# Antibody Fv mutations against a transcriptional regulator

Target, a transcriptional regulator: MSFLKKLFGGGNDGDTKDGGDKVLGEEGYKGFTIKALHMQAGSELQLAGLIEKEIDGELKTYRYVRADRMSSKDDLIPLALSKGRQIIDEQGEQIFK

Starting Fv, numbered sequentially along each chain: VH: QVQLVQSGAEVKKPGSSVKVSCKASGYTFNNYAISWVRQAPGQGLEYLGIIYILVDRANYNEKFKGRVTITADKSTSTAYMELSSLRSEDTAVYYCARYDLGGSTPNGALDVWGQGTMVTVSS VL: DVVMTQSPLSLPVTLGQPASISCRSSQSLVESGGISLLYWFQQRPGQSPRRLIYENRYVDSGVPDRFSGSGSGTDFTLKISRVEAEDVGVYYCMQDRGNTLTFGQGTKLEIK

Every structure and binding outcome here was computed rather than measured.

## Heavy Gly102 to Leu and Ser104 to Asp

Mutating heavy Gly102 to Leu and Ser104 to Asp greatly diminished predicted binding. In the parent, Gly102 hydrogen-bonded through its backbone to target Lys83, which Ser104 grazed. The candidate had no reliable pose to explain the loss and was dropped.

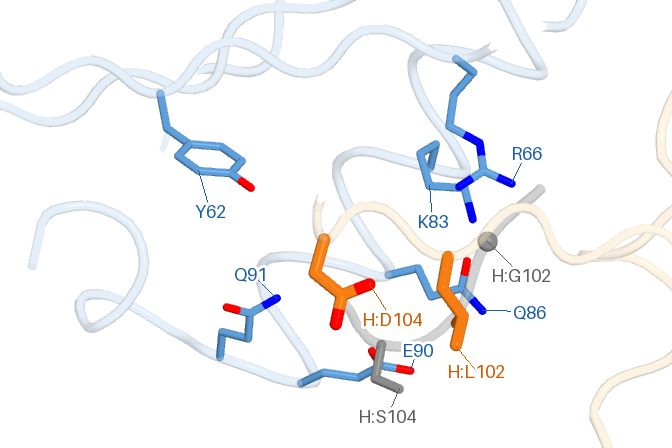
Heavy Gly102 to Leu and Ser104 to Asp, old side chains gray and new orange, with target residues including Arg66 and Lys83 in blue. In every panel, a dashed line is a polar contact in that particular model; the text follows the consensus of the predictions, so the two can differ.

## Heavy Pro106 to Leu

Heavy Pro106 to Leu gave a predicted gain in affinity and became the parent. Proline had made no consistent contact, whereas leucine packed against target Ile87, plausibly burying hydrophobic surface. Nearby, heavy Gly102 gained a hydrogen bond to target Arg66, and heavy Thr105 bonded to target Tyr62 and Gln91.

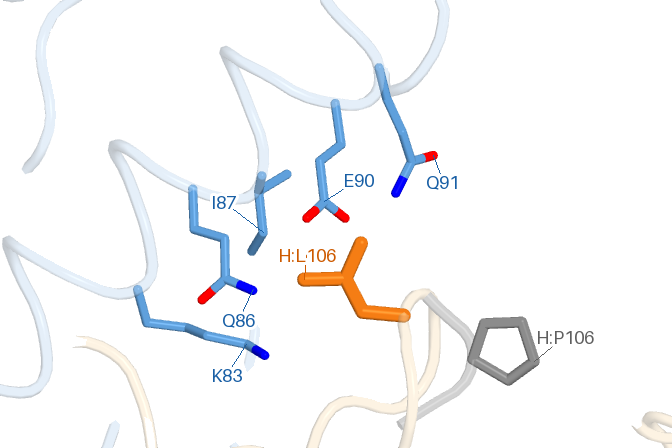
Heavy Pro106 to Leu, with target Ile87 and Gln91.

## Heavy Asn31 to Thr

The modelled interaction was essentially unaffected by heavy Asn31 to Thr, so the parent stayed. A hydrogen bond to target Ser82 gave way to faint contact with Ser82 and Gln86, and two heavy Thr105 bonds disappeared. Apparently none was critical.

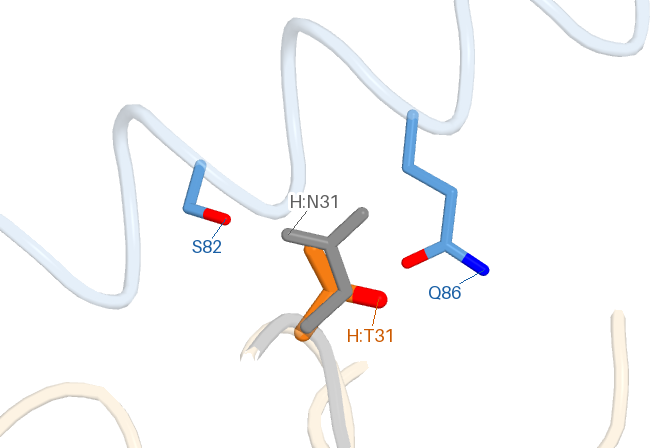
Heavy Asn31 to Thr, with target Ser82 and Gln86.

## Heavy Tyr52 to Asn

With heavy Tyr52 to Asn, the candidate was expected to bind far less avidly than the parent and was discarded. Tyrosine had hydrogen-bonded to target Asp68 and rested against Asp68, Met70 and Leu79. No dependable pose emerged, but asparagine probably lacked the reach and surface for both jobs.

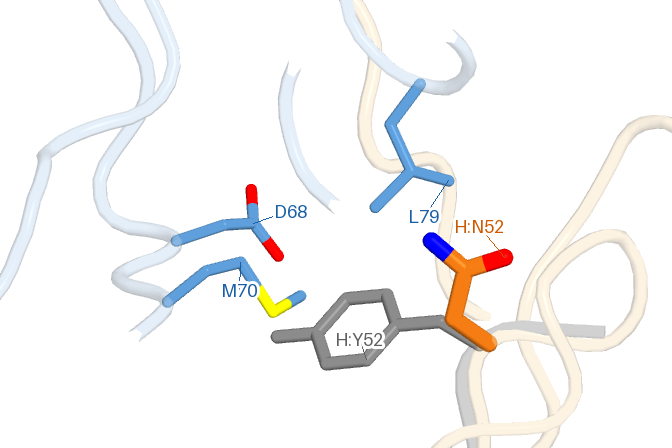
Heavy Tyr52 to Asn, overlaid on the parent's pose, with target Asp68, Met70 and Leu79.

## Heavy Asn30 to Thr and light Ser32 to Asn

Modelling suggested that the Fv gained affinity with heavy Asn30 to Thr and light Ser32 to Asn, and both were kept. Heavy position 30 made no lasting contact either way, while light Asn32 packed against target Val65, which serine had only brushed. Heavy Thr105 lost its hydrogen bonds. The added packing may have helped, but neither mutation was tested alone.

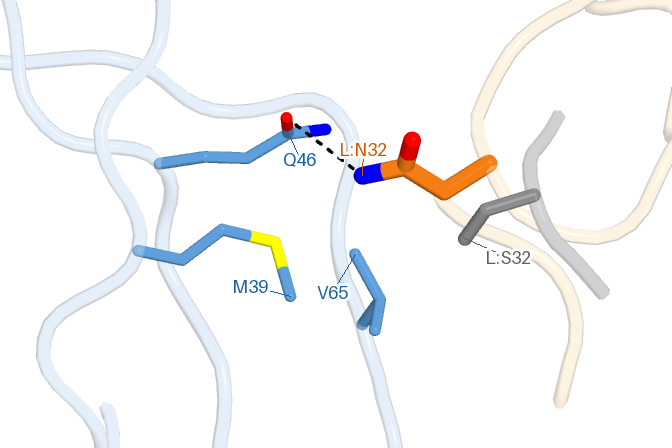
Light Ser32 to Asn, with target Met39, Gln46 and Val65.

## Heavy Tyr52 to Leu

Heavy Tyr52 to Leu sharply diminished predicted binding and was not kept. Leucine still met target Met70 but lost the hydrogen bond to Asp68 and the packing against Asp68 and Leu79. The pose moved, and heavy Gly102 lost its bond to target Arg66. Hydrophobicity alone seemed unable to replace the ring and hydroxyl.

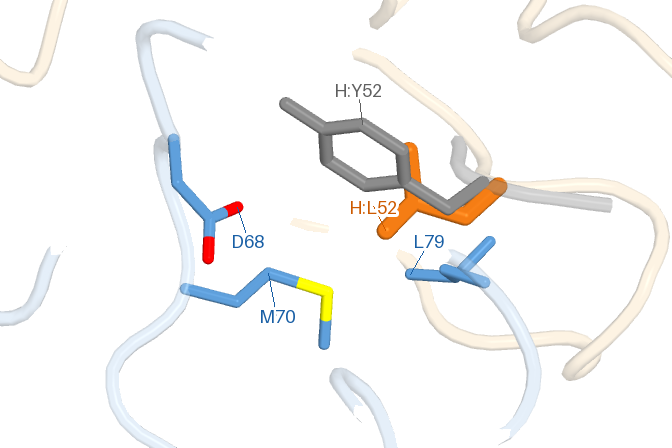
Heavy Tyr52 to Leu, with target Asp68, Met70 and Leu79.

## Light Asn99 to Asp

Light Asn99 to Asp brought a predicted loss in affinity, leaving the parent in place. The neutral amide had hydrogen-bonded to target Glu44. Aspartate, similar in size, put a negative charge beside that acid and probably repelled it.

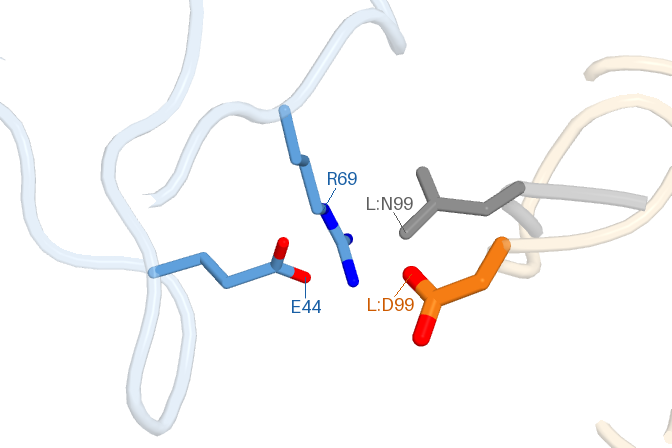
Light Asn99 to Asp, with target Glu44 and Arg69.

## Heavy Gly103 to Lys and Thr105 to Met

The computed interaction suffered with heavy Gly103 to Lys and Thr105 to Met, and both were dropped. Methionine replaced threonine's glancing contacts with packing against target Tyr64 and Val65, but lysine found no stable partner. Heavy Gly102 lost its bond to target Arg66, and light Asn32 its packing against target Val65, perhaps outweighing the new contacts.

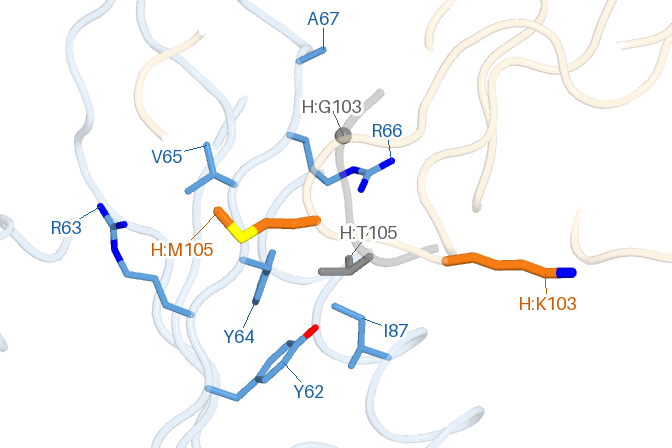
Heavy Gly103 to Lys and Thr105 to Met, with target Tyr64, Val65 and Arg66.

## Heavy Leu101 to Arg

The heavy Leu101 to Arg candidate was predicted to bind less avidly than the parent, which stayed. Arginine kept the contacts with target Arg66 and Asp68 but packed against Ala67 instead of Lys83. Heavy Asp100 gained a salt bridge to target Arg66, while heavy Arg57, heavy Gly102 and light Asn32 lost contacts. A positive side chain may have been unwelcome near target Arg66 and Lys83.

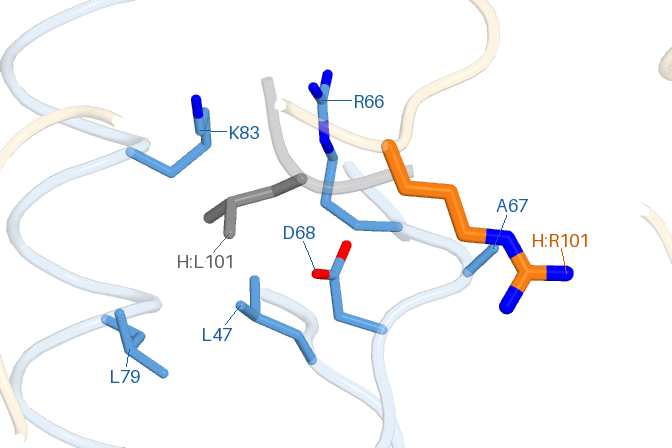
Heavy Leu101 to Arg, with target Arg66, Ala67, Asp68 and Lys83.

## Heavy Tyr52 to Glu and Gly102 to Lys

Modelling indicated that heavy Tyr52 to Glu and Gly102 to Lys cost much affinity, and neither was kept. Both original residues had hydrogen-bonded to target Asp68. Glutamate removed the ring and may have repelled that acid, but there was no trustworthy pose, and the two effects could not be separated.

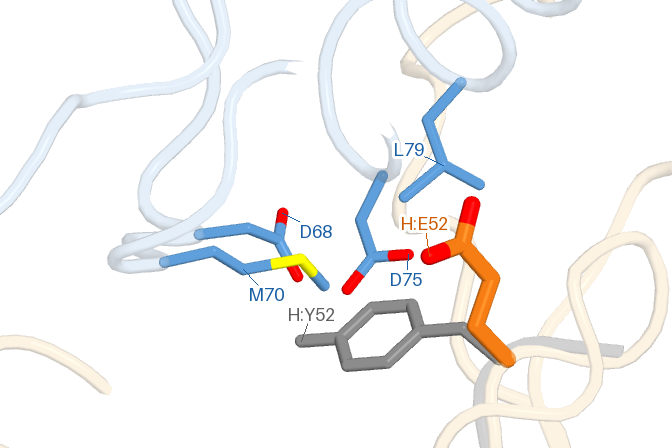
Heavy Tyr52 to Glu, overlaid on the parent's pose, with target Asp68, Met70, Asp75 and Leu79.

## Heavy Leu54 to Ala and Gly103 to Glu

Heavy Leu54 to Ala with Gly103 to Glu greatly diminished predicted binding and was discarded. Leucine had covered target Pro78 and Leu79, while glycine skimmed Val65 and Arg66. The candidate could not be placed reliably; lost hydrophobic packing and a disturbed loop were both possible causes.

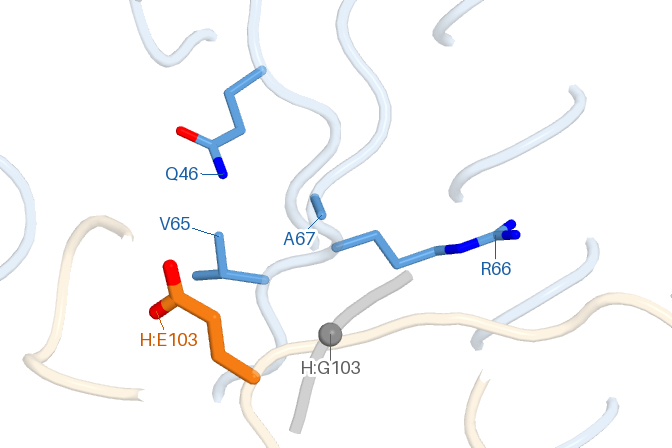
Heavy Gly103 to Glu, with target Val65, Arg66 and Ala67.

## Heavy Asp100 to Asn and Leu106 to Gln

Heavy Asp100 to Asn and Leu106 to Gln produced a computed loss in affinity, so the parent remained. Aspartate's salt bridge to target Lys83 became a hydrogen bond. Leucine's packing against target Gln86 and Ile87 faded to marginal contact with Gln86 and Glu90. Either change could have contributed.

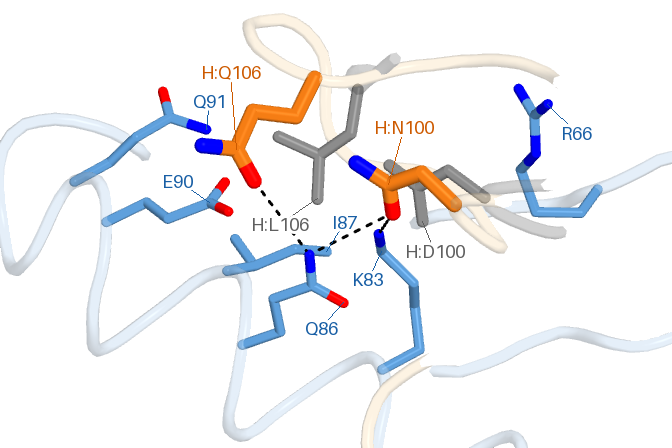
Heavy Asp100 to Asn and Leu106 to Gln, with target Lys83, Gln86 and Ile87.

## Light Asp96 to Gln

The predicted interaction benefited from light Asp96 to Gln, which was carried forward. Both residues only grazed target Ala67, so direct contact did not explain the gain. Elsewhere, light Asn99 gained a hydrogen bond to the backbone of target Arg69, while heavy Leu101 and light Asn32 lost contacts.

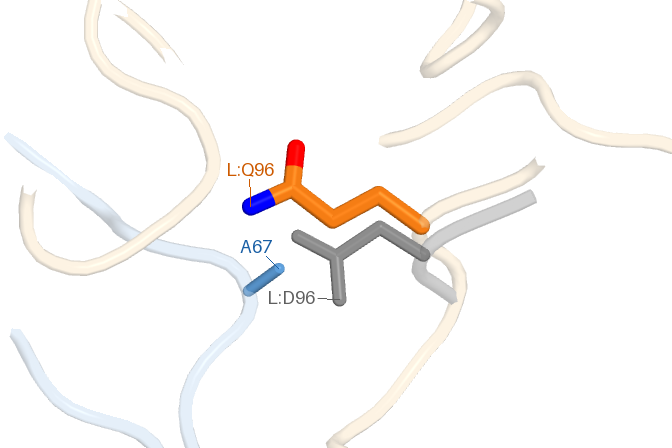
Light Asp96 to Gln, with target Ala67.

## Heavy Ser104 to Glu and light Gly98 to Lys

With heavy Ser104 to Glu and light Gly98 to Lys, the candidate was expected to bind about as avidly as the parent and was not adopted. Heavy position 104 still brushed target Arg66, and light position 98 traded faint contact with target Ala67 for Arg69. Neither new charge formed a salt bridge.

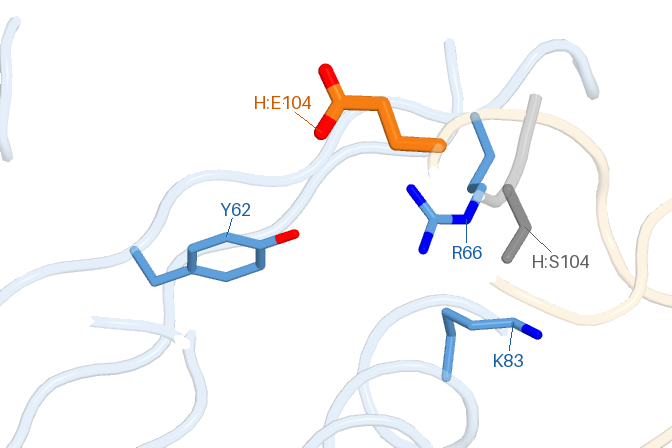
Heavy Ser104 to Glu, with target Tyr62, Arg66 and Lys83.

## Heavy Asn31 to Leu

Modelling suggested that the Fv retained its affinity with heavy Asn31 to Leu; the parent stayed. Both side chains merely skimmed target Ser82 and Gln86, though light Glu31 gained a salt bridge to target Arg69. As with threonine, the position appeared tolerant.

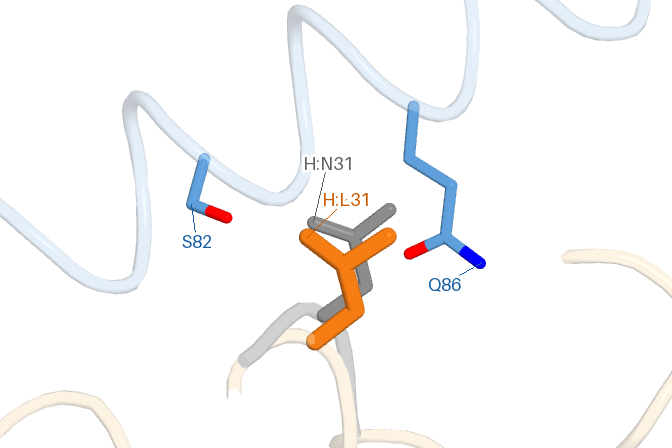
Heavy Asn31 to Leu, with target Ser82 and Gln86.

## Light Leu29 to Phe and Leu37 to His

Light Leu29 to Phe and Leu37 to His enhanced predicted binding, and both entered the parent. Position 29 had no persistent target contact either way, but histidine packed against target Ala67, which leucine had scarcely reached. Heavy Gly102 gained a backbone-to-backbone hydrogen bond with that alanine, and light Glu31 a salt bridge to target Arg69. Together, the mutations may have seated this target loop more snugly.

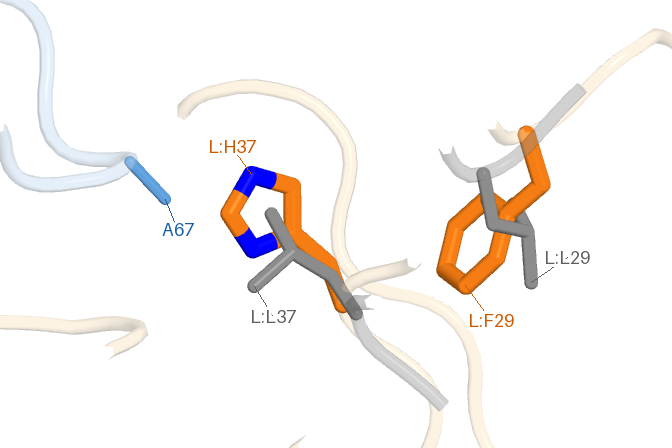
Light Leu29 to Phe and Leu37 to His, with target Ala67.

## Heavy Asp100 to Leu

Heavy Asp100 to Leu gave a predicted loss in affinity and was dropped. The salt bridge to target Lys83 became a glancing contact, and heavy Tyr32 and Gly102 lost their bonds to target Gln86 and Ala67, respectively. New hydrogen bonds elsewhere apparently did not compensate. Like the asparagine candidate, this suggested that the negative charge mattered.

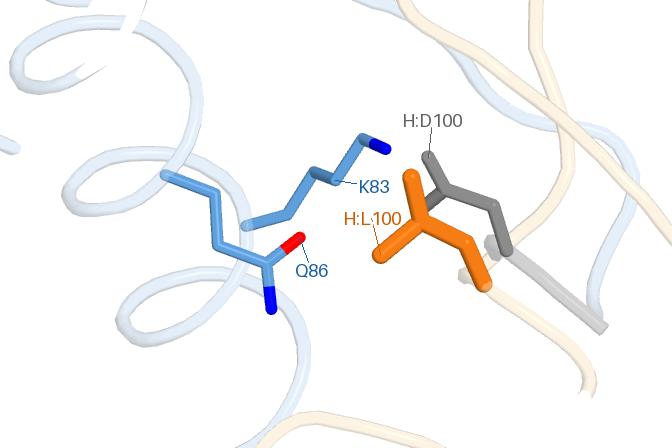
Heavy Asp100 to Leu, with target Lys83 and Gln86.

## Light Asn32 to Asp and Gly98 to Asn

The modelled interaction was largely unaffected by light Asn32 to Asp and Gly98 to Asn, so neither was kept. Where contacts had been faint, aspartate formed salt bridges to target Lys6 and Arg69, and Asn98 hydrogen-bonded to and packed against that arginine. However, light Glu31 lost its own bridge to Arg69, and light Gln96 its packing against target Ala67, so gains and losses may have cancelled.

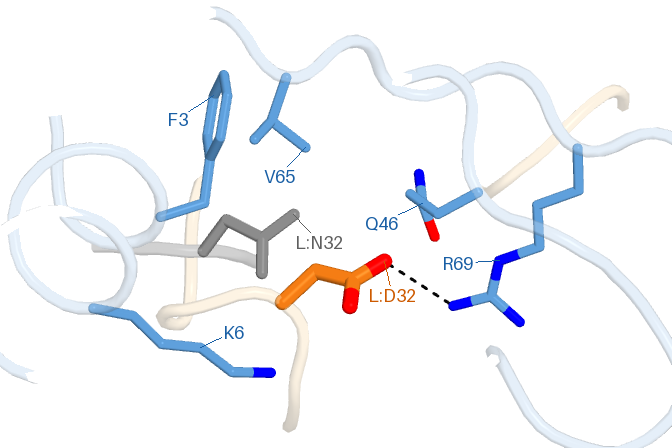
Light Asn32 to Asp, with target Lys6, Val65 and Arg69.

## The mutations carried forward

The best design combined heavy Asn30 to Thr and Pro106 to Leu with light Leu29 to Phe, Ser32 to Asn, Leu37 to His and Asp96 to Gln. It was predicted to bind far better than the starting Fv, with a confidently modelled interface.

Final Fv: VH: QVQLVQSGAEVKKPGSSVKVSCKASGYTFTNYAISWVRQAPGQGLEYLGIIYILVDRANYNEKFKGRVTITADKSTSTAYMELSSLRSEDTAVYYCARYDLGGSTLNGALDVWGQGTMVTVSS VL: DVVMTQSPLSLPVTLGQPASISCRSSQSFVENGGISHLYWFQQRPGQSPRRLIYENRYVDSGVPDRFSGSGSGTDFTLKISRVEAEDVGVYYCMQQRGNTLTFGQGTKLEIK

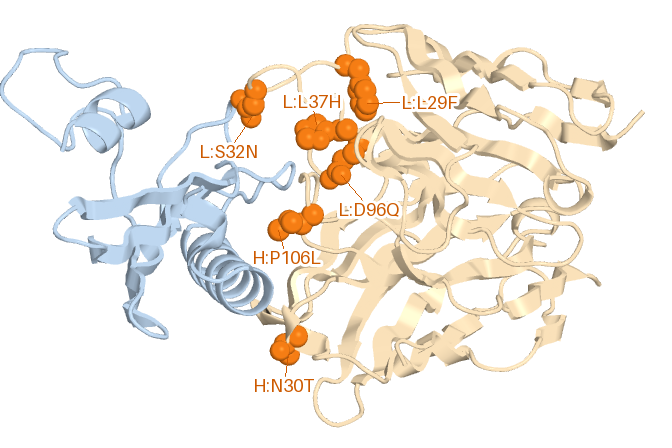
The final complex, target pale blue and Fv pale orange, with side chains that differ from the start as orange spheres.

## What the predictions favored

The predictions favored tyrosine at heavy 52, hydrogen-bonding to target Asp68 and covering Met70 and Leu79. Beside it, hydrophobic heavy Leu54 and Val55 lay against the target helix at Pro78 and Leu79, and heavy Arg57 paired with target Asp75, although none of these three was mutated alone.

In the third heavy-chain binding loop, they favored an acid at 100 for target Lys83, leucine at 101, and leucine at 106 against the target helix around Ile87 and Gln91. Heavy Gly102 supplied backbone hydrogen bonds to target Ala67 and Asp68. Light His37 and Gln96 packed against target Ala67, while light Glu31 and a neutral Asn99 engaged target Arg69.

The predictions argued against replacing heavy Tyr52, removing the charge at heavy 100, or placing arginine at heavy 101 or an acid at light 99. Replacements of heavy Gly102 and Gly103 also fared poorly, though always alongside another mutation. Changes at heavy 31 and light 98 were tolerated in the candidates tried, without predicted benefit.